The starting design was a 76-residue minibinder modelled against a putative transcriptional regulator from Pseudomonadota. All structures and outcomes described here were computed, and none was measured.

Target sequence: MIKCHLSRIMGEQKLKIADVARDTGINRGTITRLYQETAVRVEFDVLEQLCVYLRCDITELLELKAEAANEGNTHK

Starting design: SPVMRLSKKTRRSLARFLRRIKDALEENPDAAPKTPPIVREEGGPIEMDLVPPEPLSPEEKIRILQAYIDELEADQ

Here is the predicted structure of the unmutated complex.
């Protein structure tokens, strides 16, 4: 599972969803889904725009989490 | 190609992130990560999946990851 850290990074910089949407031009709904971690996919362009705006690297915004991806297909 | 619109810094960071997923699958094809990055390009934006949308074999995921890593790392 890929964890998106947008809400944490925005909190550290005291940014609201409206601020990010206004300043980047990214659709507010797109930012909201990333912030709330309900997005199922993300555009590479959006990742770039957010990283430039937040002054972070993609590897800080997204984290590969093996433990969180423990699928329930082996019903135990 | 839509990948070429990204900055060199962004392409390198994305390639590094995707390579981490690929390396994990090569080391243990049956284990984590559980989130296969399905990158879509049908004349639209290139996207990465944050939640696995369909079952693909580890070998298929590796091939897709390597193809996009190669494109992101192309010498230009």
């Amino acid at each position: 599972m890929i964890k998106c850290h947008l809400s944490r990074i925005m909190g550290e910089q005291k940014l609201k969803i409206a601020d990010v949407a206004r300043d980047t031009g990214i659709n507010r709904g797109t930012i909201t889904r990333l912030y709330q971690e309900t997005a199922v996919r993300v555009e590479f362009d959006v990742l770039e725009q957010l990283c430039v705006y937040l002054r972070c690297d993609i590897t800080e915004l997204l984290e590969l989490k093996a433990e969180a991806a423990n699928e329930g297909n082996t019903h135990k | 190609s839509p990948v070429m619109r990204l900055s060199k810094k962004t392409r390198r960071s994305l390639a590094r992130f995707l390579r981490r997923i690929k390396d994990a699958l090569e080391e243990n094809p049956d284990a984590a990560p559980k989130t296969p990055p399905i990158v879509r390009e049908e004349g639209g934006p290139i996207e990465m999946d944050l939640v696995p949308p369909e079952p693909l074999s580890p070998e298929e995921k590796i091939r897709i990851l390597q193809a996009y890593i190669d494109e992101l790392e192309a010498d230009q």

The binder's first helix laid L14, F17 and I21 across a hydrophobic surface that included target I2, F44, I58, L62 and L64. Alongside, binder S7 and T10 hydrogen-bonded to target E48, while binder S13 and R16 engaged target D57. The second strand and the following loop paired through their backbone with target V40, V42 and F44. Below, mutations and residues belong to the binder unless marked as the target's.

## Variant 1: L6R, I46L

Combining L6R and I46L gave a predicted loss of affinity. Loop residue L6 had rested against target F44, D45 and E48, and I46, in the second strand, had both packed and backbone-bonded with target F44. The variant could not be placed reliably, so contacts did not show which mutation mattered.

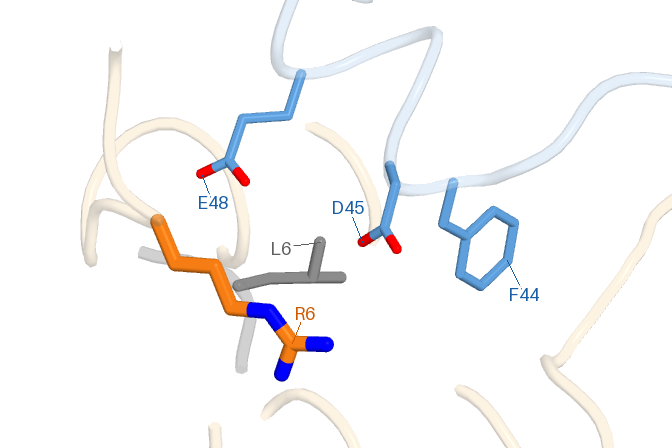
L6R laid onto the earlier design's pose, with the old side chain gray, the new one orange and target F44, D45 and E48 blue. Here and below, any dashes link polar atoms that lie close in one sampled model; the discussion ignores those that don't recur across predictions.

## Variant 2: L6H, P52V

With L6H and P52V, predicted binding was weaker than for the start. Histidine put a polar ring where leucine had met target F44, while loop residue P52 had lacked a consistent target partner. No dependable model of the complex emerged, and either mutation could have been responsible.

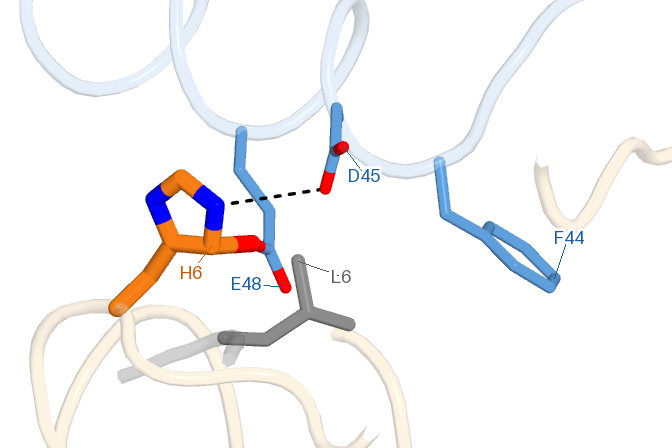
L6H beside target F44, D45 and E48.

## Variant 3: L14M

L14M alone was predicted to be harmful. From the first helix, L14 had packed against target F44 and I58. Methionine is also hydrophobic but longer and unbranched, suggesting that shape mattered here, although its own contacts remained uncertain.

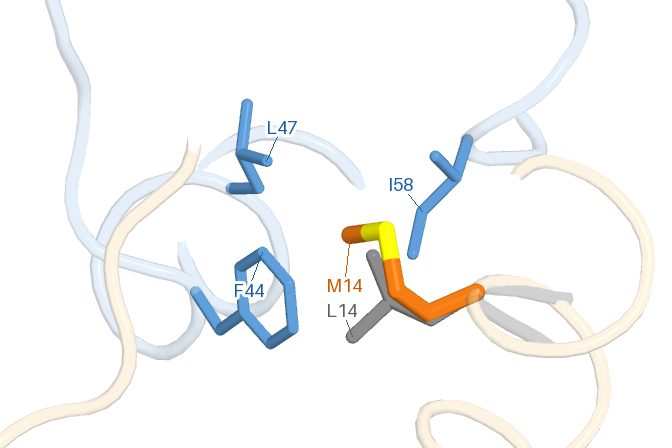
L14M with target F44, L47 and I58.

## Variant 4: R5K, L14I

R5K with L14I was expected to reduce affinity. Loop residue R5 had only grazed target E48, and lysine kept its charge. Isoleucine branches closer to the backbone than leucine and may have fitted target F44 and I58 less well, but no reliable structure confirmed this.

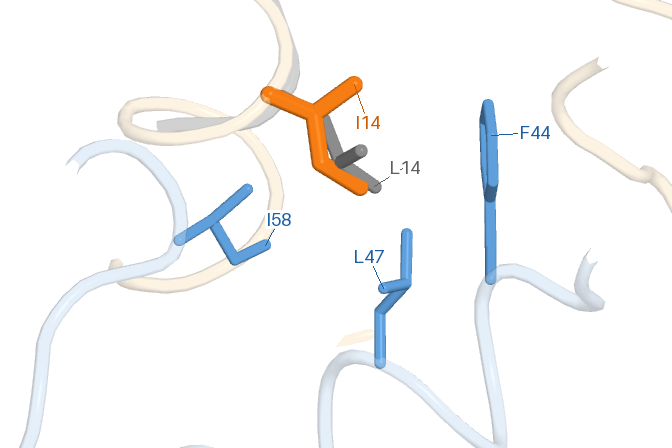
L14I near target F44, L47 and I58.

## Variant 5: K34M, D49V

K34M and D49V left predicted binding essentially unchanged. Loop position 34 exchanged packing against target A69 for marginal contact with target M1 and L64. In the second strand, valine removed the salt bridge to target R41, while L50 gained a backbone hydrogen bond to target I2. The bridge appeared dispensable in this combination, and the start remained the running best.

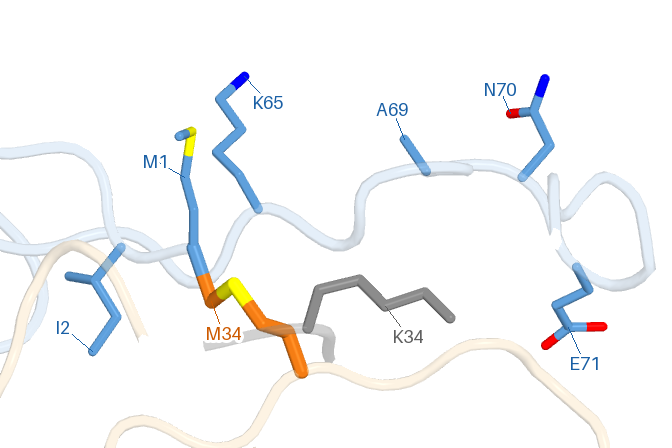
K34M with target residues including M1, I2 and A69.

## Variant 6: L14W, I46N

L14W together with I46N produced a large predicted loss, and the binding arrangement became uncertain. Both original side chains had lain against target F44. Bulky tryptophan may have crowded that surface while polar asparagine withdrew hydrophobic cover, but their effects were not separated.

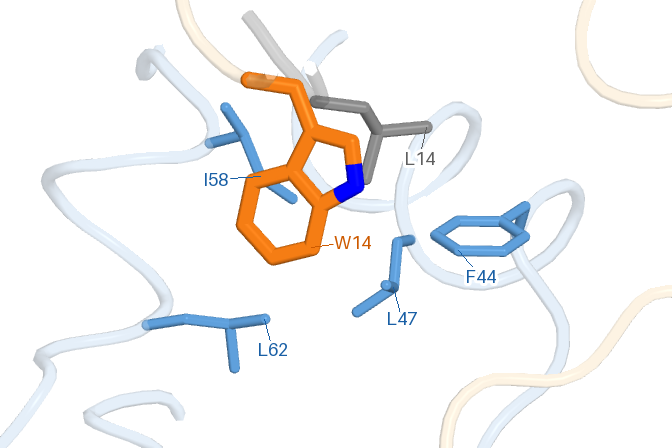
L14W among target F44, L47, I58 and L62.

## Variant 7: E47Y, M48I

The second-strand mutations E47Y and M48I were predicted to be harmless, without displacing the running best. Tyrosine kept the packing against target R41, V42 and E43 and removed a negative charge near the last of these. I48 preserved the backbone bond to target V42 and contact with target F44. Elsewhere, F17 lost contact with target L64, possibly offsetting any relief of repulsion.

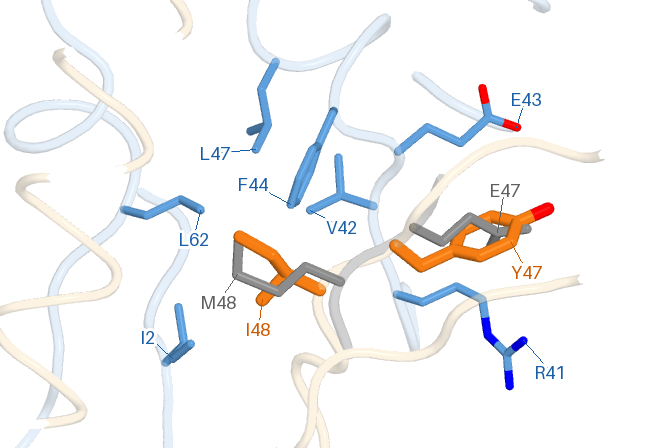
M48I and E47Y with target residues including R41, V42, E43 and F44.

## Variant 8: K34N, M48W

Predicted binding stayed about the same with K34N and M48W. Tryptophan retained methionine's contacts and also reached target I2, L47 and L62, while P37 gained packing against target F44. However, N34 left target A69, R16 lost its salt bridge to target D57, and E47 lost contact with target V42. Wider hydrophobic contact thus brought no net predicted gain.

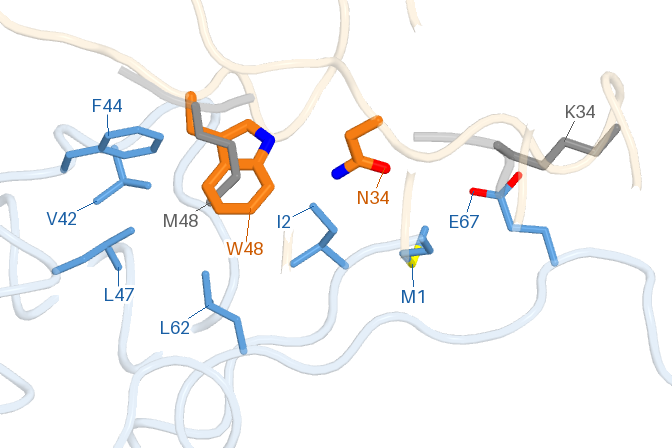
M48W and K34N with target residues including M1, I2, F44, L47 and L62.

## Variant 9: K34E, I46T

K34E paired with I46T was expected to have little effect on affinity. E34 gave up target A69 and merely brushed target M1. The smaller T46 stopped packing against target F44, and neighbouring P45 and E47 also lost some packing. The backbone bond to target F44 survived, which may have sufficed to hold the strand.

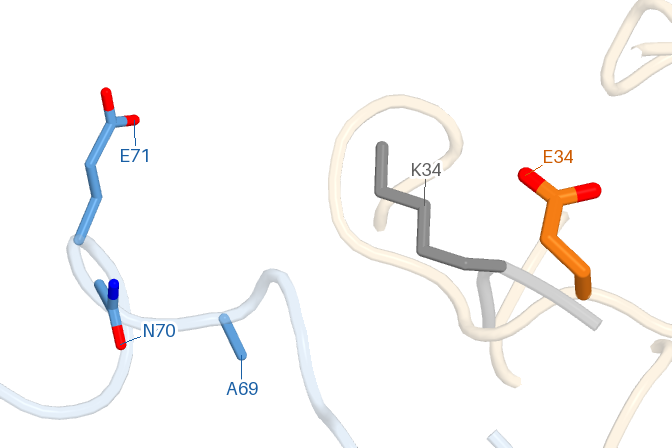
K34E near target A69, N70 and E71.

## Variant 10: F17Y, M48Q

Predicted binding was reduced by F17Y with M48Q. F17 had sat against target I2, L62, E63 and L64, and M48 against target F44. Both mutations brought polar groups to largely hydrophobic surfaces, a plausible cost that could not be checked without a trustworthy pose.

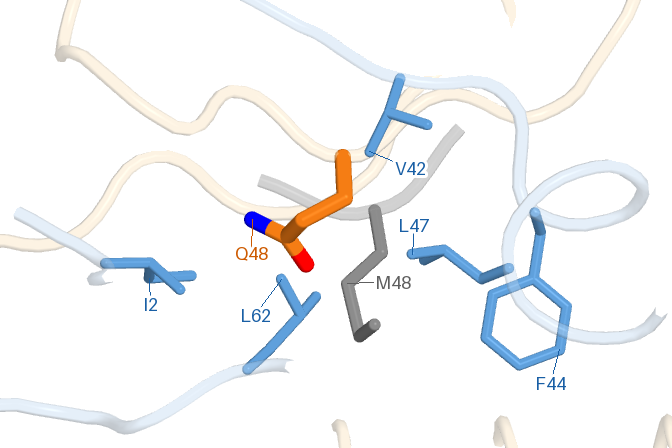
M48Q with target I2, V42, F44, L47 and L62.

## Variant 11: R5P, L14A

R5P and L14A were jointly predicted to be harmful, and the variant's placement was unresolved. Alanine was probably too short to replace leucine against target F44 and I58. Proline may also have constrained the loop near target E48.

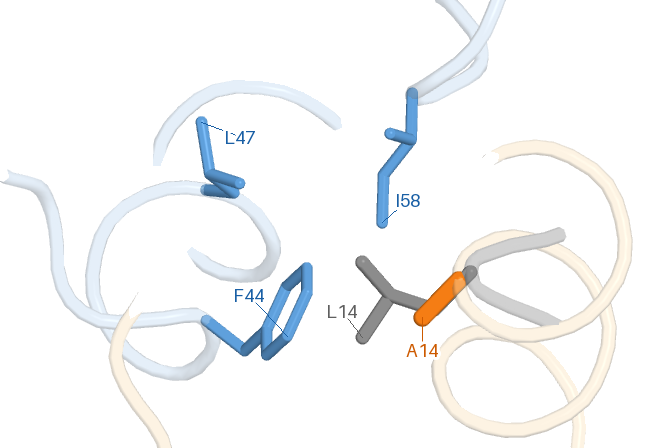
L14A beside target F44, L47 and I58.

## Variant 12: K34E, V51T

For K34E with V51T, predicted binding was weaker, leaving the start as the running best. Loop residue V51 had packed and backbone-bonded with target V40. Because K34E was tolerated in variant 9, the polar threonine was the likelier cause, although the new contacts could not be established.

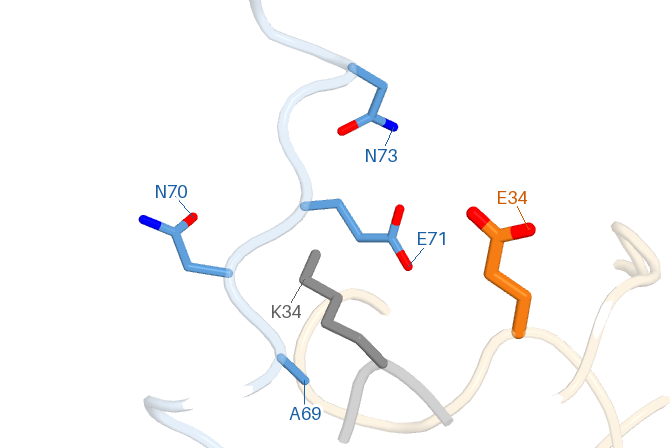
K34E laid onto the earlier design's pose, with target A69, N70, E71 and N73.

## Variant 13: R20Q, P45R

R20Q and P45R yielded a predicted gain, and both were carried forward in the new running best. In the second strand, R45 kept proline's packing against target E43 and added a salt bridge to it. Helix position 20 stayed peripheral, with glutamine skimming target T59 and L64. The new charge pair was a plausible explanation, but neither mutation was tested alone.

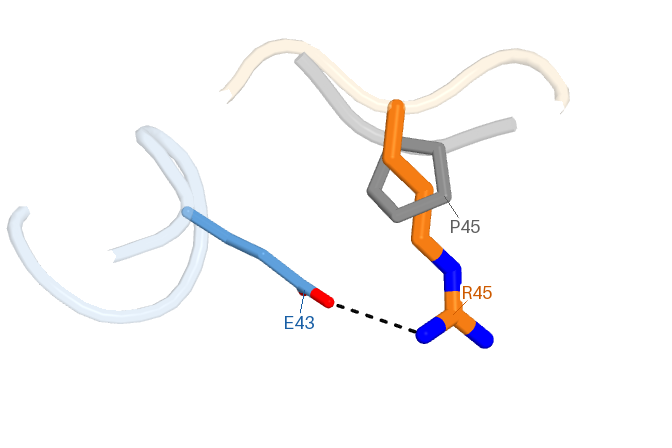
P45R beside target E43.

## Variant 14: L6F, I46Q

Added to the new running best, L6F and I46Q were expected to reduce affinity. F6 kept leucine's contacts with target F44 and E48 and also met target D45. Q46 retained both packing and the backbone bond with target F44, while K34 lost contact with target A68. These modest changes did not clearly explain the result.

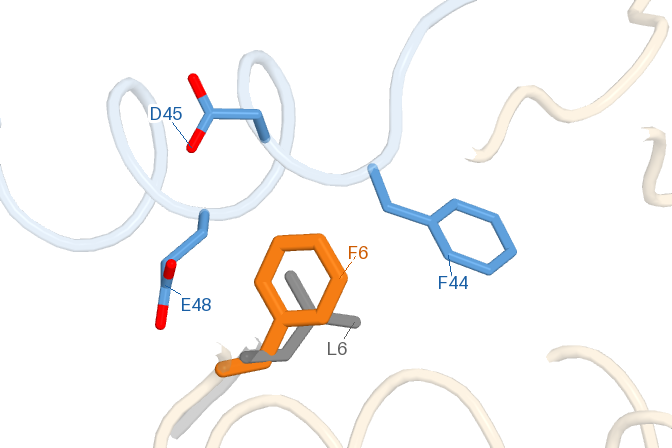
L6F with target F44, D45 and E48.

## Variant 15: L6H, R16K

With L6H and R16K, predicted binding was roughly unchanged, and neither was kept. H6 maintained the packing and hydrogen-bonded to target E48, and R5 gained a salt bridge to target D45. In the helix, K16 packed against target T59 instead of bridging to target D57, while loop residue K34 left target A68. These changes may have balanced, and histidine, also present in variant 2, was tolerated in this setting.

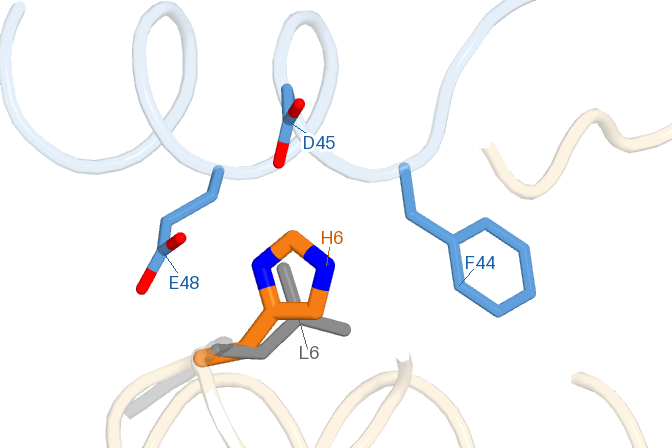
L6H near target F44, D45 and E48.

## Variant 16: P53Q

P53Q alone was expected to enhance affinity greatly, and this variant became the running best. In the loop beyond the second strand, proline had made no lasting target contact, and glutamine only lightly touched target V40 and R41. K34 shifted from target A68 to target E67. The contacts did not account for so large an effect, though removing proline may have let the loop settle more favorably.

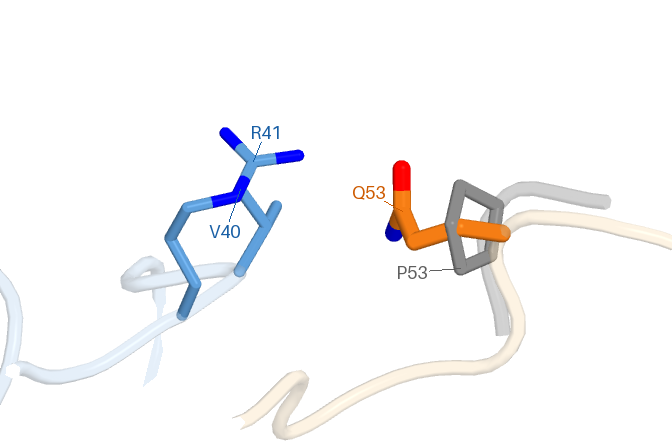
P53Q beside target V40 and R41.

## Variant 17: A24Y, P37A

Predicted binding was improved by A24Y with P37A, and both were retained. On the first helix, A24 had scarcely reached target L64, whereas tyrosine packed against target L64 and A66 and hydrogen-bonded to the backbone of target E67. Loop position 37 had no persistent contact before or after. Tyrosine's longer reach offered a likely explanation, but an indirect contribution from P37A remained possible.

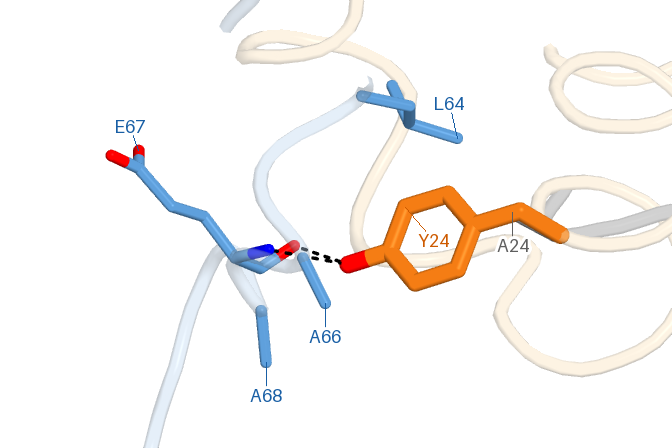
A24Y with target L64, A66, E67 and A68.

## The final design and the target's preferences

Variant 17 was the overall best, carrying R20Q, A24Y, P37A, P45R and P53Q. Its predicted binding was far stronger than that of the start, and its interface was modelled with confidence.

Final design: SPVMRLSKKTRRSLARFLRQIKDYLEENPDAAPKTPAIVREEGGRIEMDLVPQEPLSPEEKIRILQAYIDELEADQ

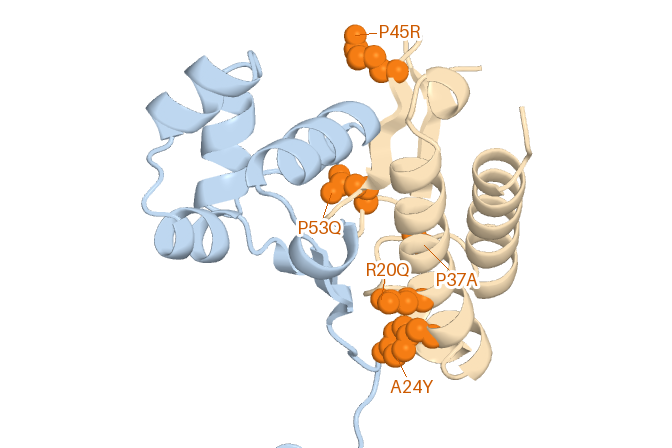
The whole final complex, with the target pale blue, the binder pale orange and the side chains that differ from the start as orange spheres.

The predictions favored a hydrophobic centre, with L6, L14, V39, I46 and M48 around target F44, F17 against target I2 and L62, and I21 against target L64. Polar or basic side chains at positions 7, 10, 13 and 16 complemented target E48 and D57, and the backbone at 46, 48 and 50 paired with target F44, V42 and V40. Glutamine in place of proline at 53 was the clearest single predicted gain. Arginine at 45 facing target E43 and tyrosine at 24 reaching target L64 and A66 were also favored, each as part of a pair.

Leucine was best kept at 14, since every variant replacing it had weaker predicted binding. The predictions also argued against adding polarity at 17 and 48 together, and probably at 51. Positions 6 and 46 called for caution, as most variants changing them fared worse, although histidine at 6 and threonine at 46 were each tolerated once. Positions 34, 47 and 49 accepted changes, and 48 accepted other hydrophobic side chains, but without predicted benefit.